The binder covers a largely helical surface of CheX from Rhodobacterales, where alanine, leucine, isoleucine and valine side chains lie among polar and charged ones. It is a 79-residue minibinder that meets this surface mainly through its second and third helices. All structures and binding effects here come from computation, not measurement.

Target sequence: MMTITYKLPGHLDSAVAAPLASELTDRCGQPICIDAGEVTFVGTLPLQILVAARKQWAEDEQSFQIAPLSQAFVASVEGLGVSLQDINATDTGLAAGEGRA

Starting binder: SRDPRVRRAVRELLAALAVLERASRDPEARRILRRLRRELRRRRRSLSREEFRGYRAGIVYVMRAVARSEGPEVLAALQ

Predicted complex (target, then binder):
């Protein structure tokens, strides 16, 4: 089973909630990797959509991961009181690509 | 919002979120729903009709995902 990649838009506020929900619905039922590398901001509703999507993928027993991450994505998520673990977000790509250059 | 249809729909969403929160046994699900109720209350006066369509779709997505992860009893509470 191939993992689908989905790239998040840069600014995740309530205006993108509908397309975000639609894209996640269209991709359910298979492993997914969500690219958050160009994200500049995450608002409350998009964040809760991502948390909910992680729960849905877990219920479907399909892999769900968010990588790479931007600094702004991390700051937004943690600033809203959600841990990166809650959405299976890892900075593996971010740490490898960003930290030591 | 000044649109009475939007205001009524917001009240209906808030009621549905409250029902689901009361039915949920998972603390994570309850936190998600409380955050959405707070956010919707904060935004209800400022949401235009256009903004509300997208906002509503996002909230409905979250509600269905939470309900499904909780199981059939909780899913039935939405319907």
């Amino acid at each position: 089973m191939m993992t689908i990649t989905y790239k998040l838009p840069g600014h995740l506020d309530s205006a993108v909630a509908a397309p975000l929900a639609s894209e996640l619905t269209d991709r359910c039922g298979q492993p997914i990797c969500i690219d958050a590398g160009e994200v500049t901001f995450v608002g409350t509703l998009p964040l809760q959509i991502l948390v909910a999507a992680r729960k849905q993928w877990a219920e479907d027993e399909q892999s769900f991961q968010i990588a790479p991450l931007s600094q702004a994505f991390v700051a937004s998520v943690e600033g809203l009181g959600v841990s990166l673990q809650d959405i299976n977000a890892t900075d593996t790509g971010l740490a490898a690509g960003e930290g030591r250059a | 919002s000044r649109d009475p249809r939007v205001r009524r729909a917001v009240r209906e969403l808030l009621a549905a979120l409250a029902v689901l929160e009361r039915a949920s046994r998972d603390p994570e699900a309850r936190r998600i729903l409380r955050r959405l109720r707070r956010e919707l209350r904060r935004r209800r006066r400022s949401l235009s009709r256009e903004e509300f369509r997208g906002y509503r779709a996002g909230i409905v997505y979250v509600m269905r995902a939470v309900a499904r992860s909780e199981g059939p009893e909780v899913l039935a509470a939405l319907q």

Each mutant is made from and compared with the reference, the best design so far.

## Mutant 1

The Glu39→Gln, Tyr55→Val, Ala65→Pro mutant is predicted to bind much more weakly than the starting reference. Gln39 keeps the contact with target Thr44, Val55 keeps target Leu45 but loses Ser14, and position 65 shifts from target Ala52 to Lys55. Proline may distort helix 3, although its effect is not isolated.

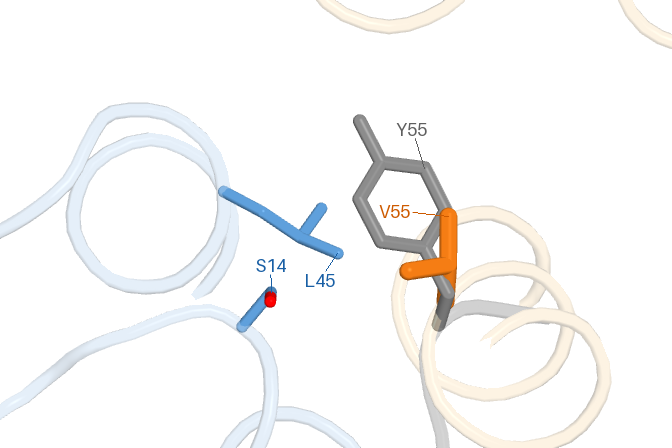
Tyr55→Val beside target Ser14 and Leu45, with the old side chain gray, the new one orange and target residues blue. These views use one predicted model apiece and draw its polar contacts as dashes; a bond that most other predictions lack is treated as absent in the text.

## Mutant 2

Carrying Tyr61→Ile, the binder forms a far weaker predicted interaction than the reference. From helix 3, Tyr61 rests against target Ala21, Leu24, Ile49, Ala52 and Ala53. The mutant cannot be placed reliably, perhaps because isoleucine is too short to span this nonpolar patch.

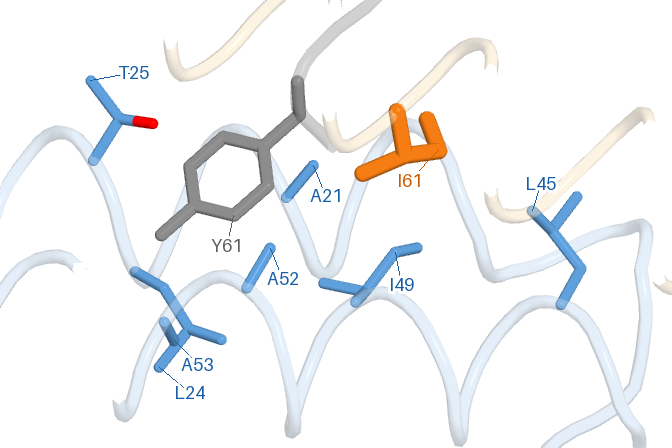
Tyr61→Ile among target Ala21, Leu24, Ile49, Ala52 and Ala53.

## Mutant 3

If the binder acquires Glu39→Gln and Tyr55→Pro, the complex is expected to be much less stable. In the reference, Glu39 meets target Thr44, and Tyr55 meets target Ser14 and Leu45. No dependable arrangement emerges, plausibly because proline interrupts the backbone hydrogen bonding of helix 3.

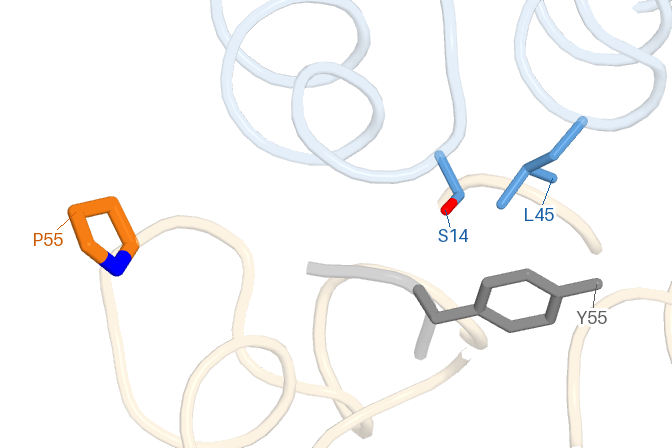
Tyr55→Pro, superimposed on the reference pose, near target Ser14 and Leu45.

## Mutant 4

Predicted binding after Gly54→Val and Val62→Ile is weaker. Val54 reaches target Ala15 and Ala18, where glycine only grazes the surface, and Ile62 retains target Gln48, Ile49 and Ala52. These contacts do not explain the decline, though the added bulk may crowd helix 3.

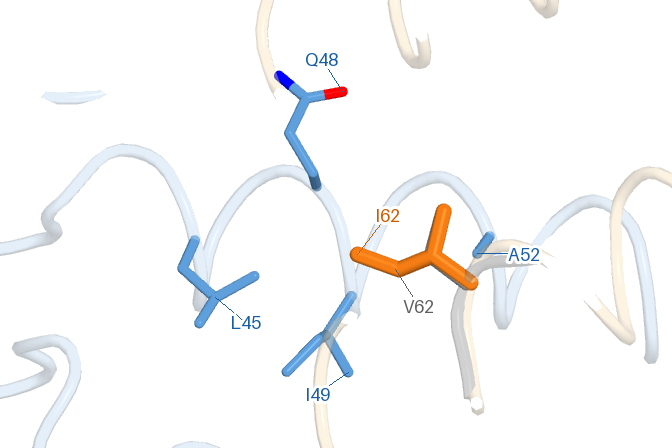
Val62→Ile beside target Leu45, Gln48, Ile49 and Ala52.

## Mutant 5

With Glu28→Lys and Ser69→Thr, the modelled complex seems far more loosely bound. Reversing the charge in helix 2 removes a salt bridge to target Lys55, and Lys28 only brushes target Asp86. Thr69 loses serine's faint contacts with target Lys55 and Glu59. The missing salt bridge is a likely contributor.

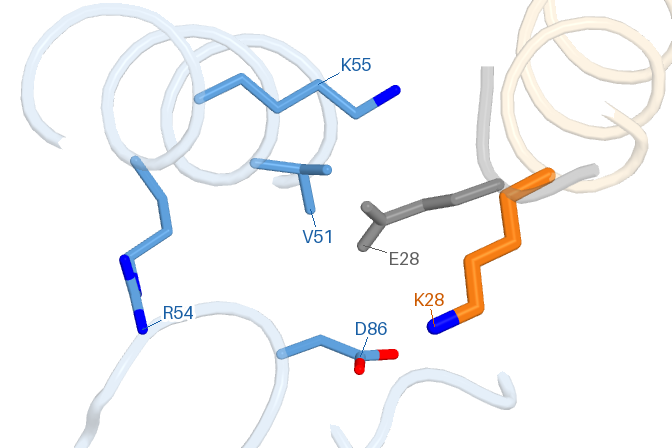
Glu28→Lys near target Val51, Arg54, Lys55 and Asp86.

## Mutant 6

Against the reference, the Tyr61→Gly mutant is computed to bind much more weakly. Its position on the target is uncertain. Glycine offers no side chain to cover the patch around target Ile49 and may also loosen the binder's helix.

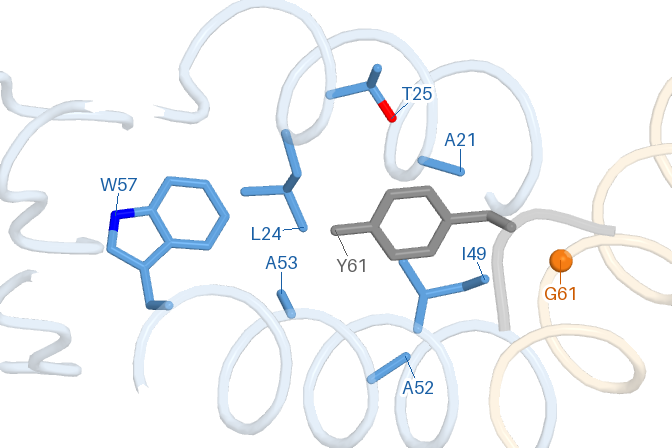
Tyr61→Gly among target Ala21, Leu24, Ile49 and Ala53.

## Mutant 7

Carrying Tyr61→Asn, the binder is predicted to interact far more weakly than the reference. No trustworthy bound structure results. Small, polar asparagine is presumably a poor substitute for an aromatic ring against the target's aliphatic side chains.

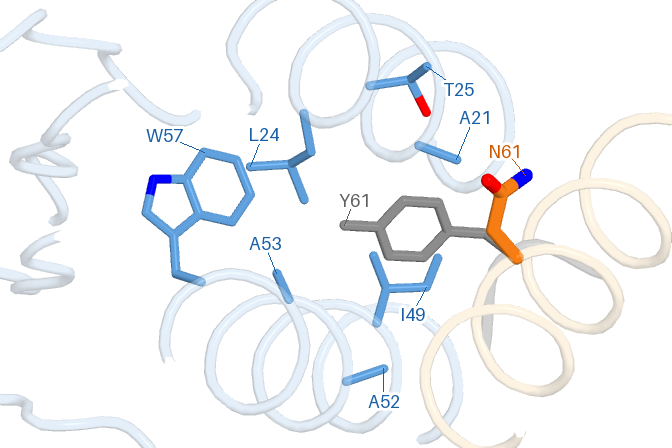
Tyr61→Asn, overlaid on the reference pose, near target Ala21, Leu24 and Ile49.

## Mutant 8

Should the binder acquire Asp26→Tyr, Ala65→Met and Arg68→Leu, the predicted complex becomes much less stable. The mutations remove the salt bridges from Asp26 to target Lys55 and from Arg68 to target Asp60, and lengthen the side chain facing target Ala52. The mutant's placement is unreliable, and these effects cannot be separated.

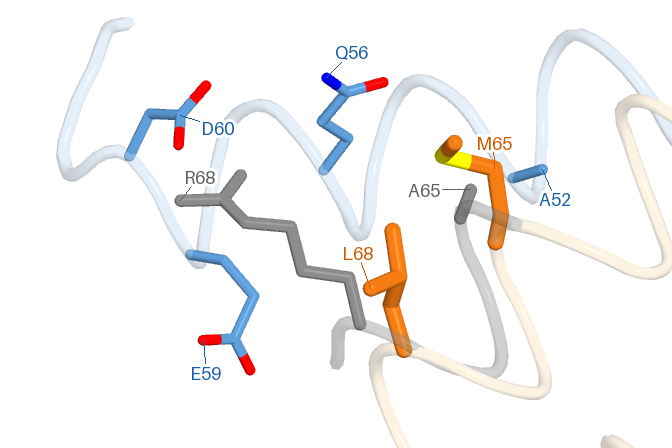
Ala65→Met and Arg68→Leu near target Ala52, Gln56, Glu59 and Asp60.

## Mutant 9

Computed binding after Glu39→Ser, Tyr61→Trp and Ser69→Gln is stronger. Ser39 still meets target Thr44. Trp61 keeps target Ala21 and Ile49 from tyrosine's broader patch and adds a hydrogen bond to target Thr25. Gln69 reaches farther than serine, lying against target Lys55 and Glu59 and hydrogen-bonding to target Gln56 and the Ala52 backbone.

The new bonds may outweigh packing lost at binder Ile32, Ala57 and Val62, but no single mutation can be credited. All three enter the reference.

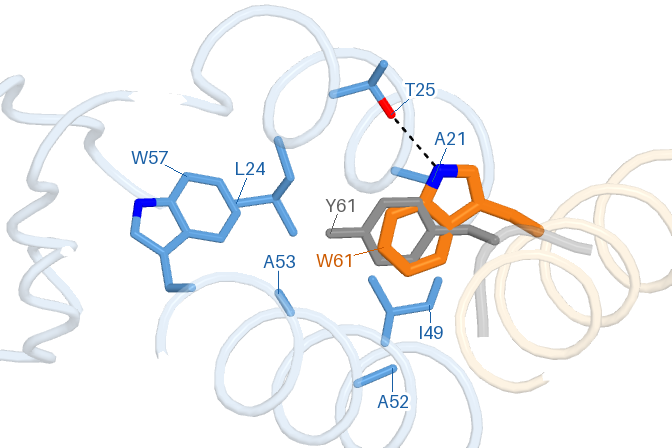
Tyr61→Trp among target Ala21, Leu24, Thr25 and Ile49.

## Mutant 10

With Val62→Tyr, the computed complex appears far more loosely bound. Val62 sits against target Ile49 in the reference, whereas the mutant finds no convincing fit. The space between the helices probably cannot hold so large a ring.

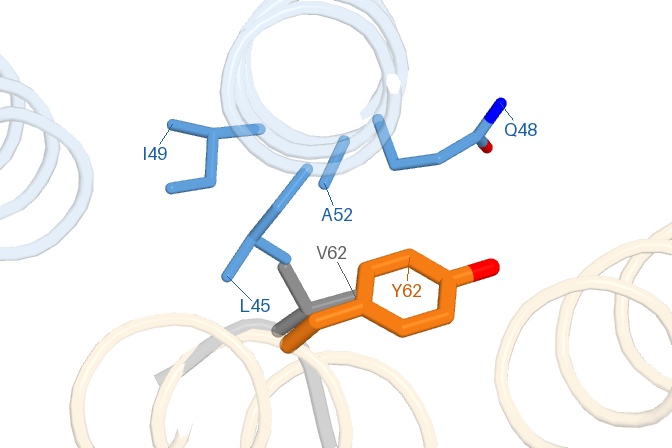
Val62→Tyr beside target Leu45, Gln48, Ile49 and Ala52.

## Mutant 11

The Ala65→Val mutant is predicted to bind more tightly than the reference. Ala65 now only skims target Ala52, and valine appears to fill the gap with a little nonpolar bulk. Nearby, Trp61 gains target Leu24, Val62 gains target Ala52, and Gln69 hydrogen-bonds to target Lys55. Val65 is carried forward.

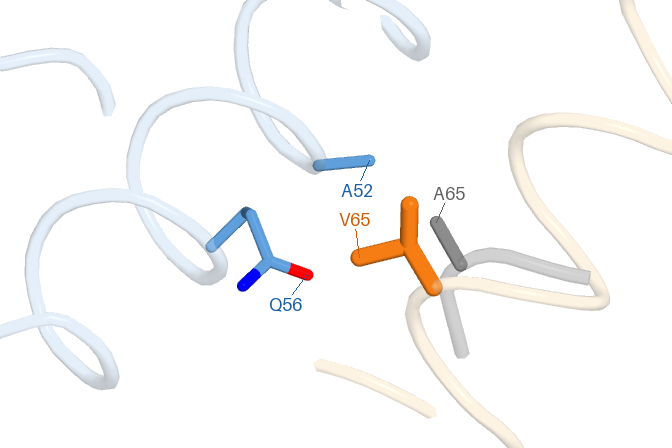
Ala65→Val beside target Ala52 and Gln56.

## Mutant 12

Carrying Leu36→Phe, the binder forms a much weaker modelled interaction than the reference. Leu36, in helix 2, nestles against target Leu45 and Gln48. Phenylalanine is also nonpolar yet yields no reliable complex, suggesting that shape matters here.

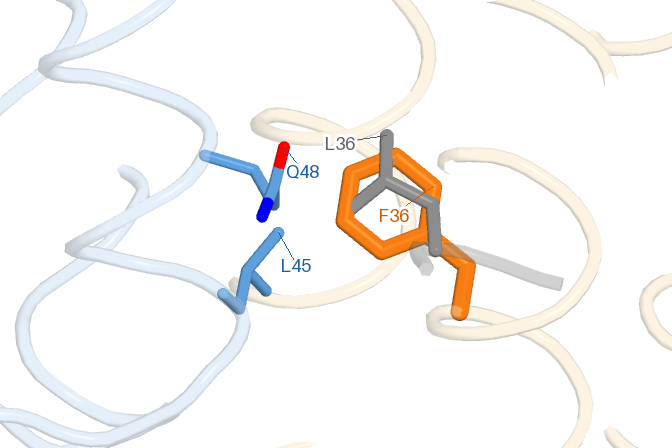
Leu36→Phe beside target Leu45 and Gln48.

## Mutant 13

If the binder takes on Asp26→Lys, Leu36→Val and Arg43→Gln, the complex is expected to be far less stable. Loop position 26 switches its salt bridge from target Lys55 to Glu59. The shorter Val36 keeps target Gln48 but loses Leu45, and Gln43 lacks arginine's hydrogen bond to target Ser14. The new charge pair apparently cannot compensate.

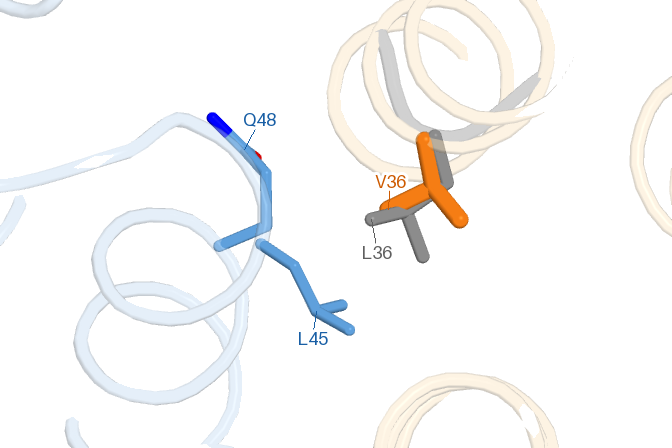
Leu36→Val beside target Leu45 and Gln48.

## Mutant 14

Predicted binding after Ser39→Glu and Tyr55→Asn is stronger. The restored Glu39 touches target Thr44 as serine does, while Asn55 keeps target Leu45 and gives up Ser14. The contacts do not account for the gain, which could come from either mutation. Both join the reference.

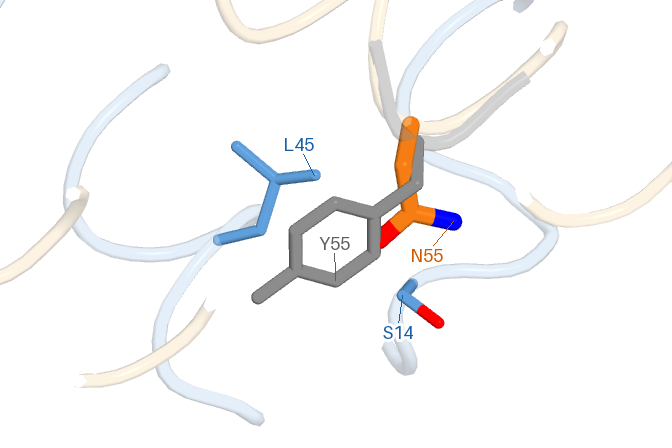
Tyr55→Asn near target Ser14 and Leu45.

## Mutant 15

With Leu36→Lys, Glu39→Lys and Arg68→Met, the modelled complex seems much more loosely bound. Its geometry is uncertain. Arg68 only grazes target Gln56 in this reference, so the lysines are the likelier cause: one puts a charge where leucine meets target Leu45, and the other reverses the charge beside target Thr44.

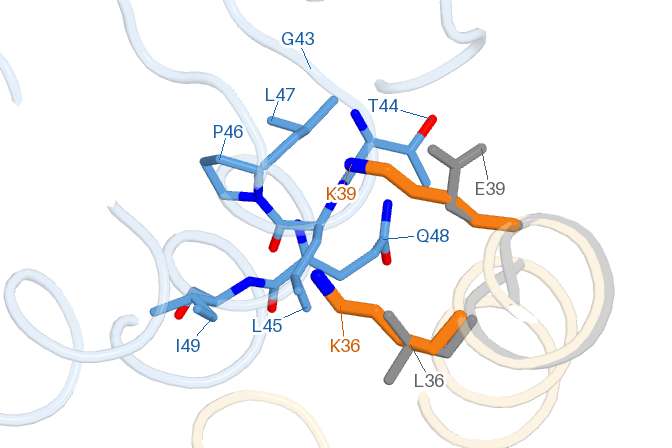
Leu36→Lys and Glu39→Lys, superimposed on the reference pose, near target Thr44, Leu45 and Gln48.

## Mutant 16

Relative to the reference, the Ile32→Met, Arg35→Tyr, Asn55→Tyr mutant is computed to bind far more weakly. Met32 adds target Gln48 and Ala52 to isoleucine's partners, Val51 and Lys55. Tyr35 preserves arginine's contact with target Gln48 and hydrogen bond to the target Gly81 backbone, and Tyr55 regains target Ser14. These broader contacts leave the loss unexplained.

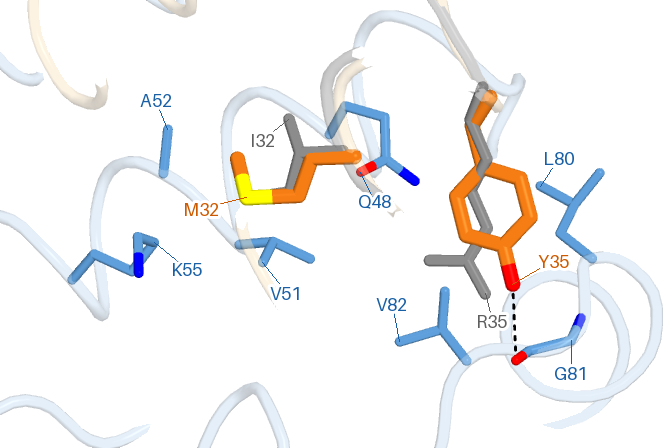
Arg35→Tyr and Ile32→Met near target Gln48, Val51, Lys55 and Gly81.

## Mutant 17

Carrying Ile32→Pro, Glu39→Asp and Arg68→Tyr, the binder has a much weaker predicted interaction than the reference. Pro32 loses target Val51 and scarcely reaches Lys55, Asp39 retains target Thr44, and Tyr68 finds no steady partner. Binder Asp26 and Glu28 both lose their salt bridges to target Lys55, consistent with proline disturbing helix 2.

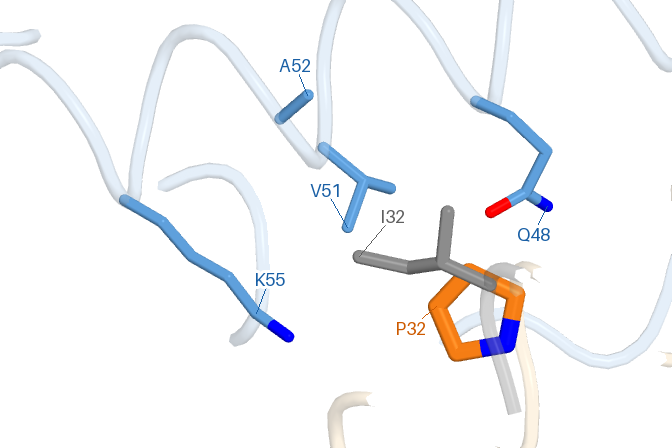
Ile32→Pro near target Gln48, Val51, Ala52 and Lys55.

## What the predictions favor

The best design is mutant 14, which differs from the start by Tyr55→Asn, Tyr61→Trp, Ala65→Val and Ser69→Gln. It is predicted to bind far more tightly, through a confidently modelled interface.

Final binder: SRDPRVRRAVRELLAALAVLERASRDPEARRILRRLRRELRRRRRSLSREEFRGNRAGIVWVMRVVARQEGPEVLAALQ

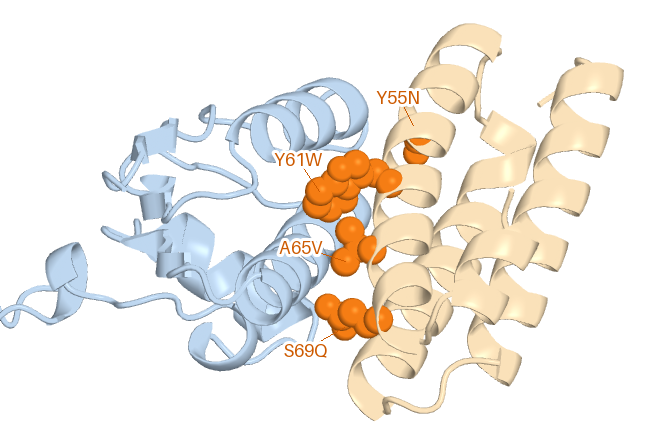
The final complex, with the target pale blue, the binder pale orange and side chains that differ from the start as orange spheres.

The predictions favor a large aromatic residue at binder position 61, covering target Ala21, Leu24, Ile49, Ala52 and Ala53; tryptophan also hydrogen-bonds to target Thr25. Across the neighboring surface they favor closely fitted aliphatic side chains: Val62 and Val65 against target Ala52, Leu36 and Ile59 against target Leu45, and Ile32 against target Val51.

At the polar margin, the favored design surrounds target Lys55 with acidic Asp26 and Glu28 and hydrogen-bonding Gln69. Arg35 bonds to the target Gly81 backbone and Arg43 to target Ser14, while Glu39 and Asn55 meet target Thr44 and Leu45. These polar preferences are less certain, since none is tested alone.

The predictions argue against smaller, nonaromatic residues at binder position 61 and aromatic rings at 36 or 62. Combined mutations also suggest avoiding proline in the interface helices, a charge at 36 and loss of the acids facing target Lys55. Additional contacts alone do not ensure tighter predicted binding.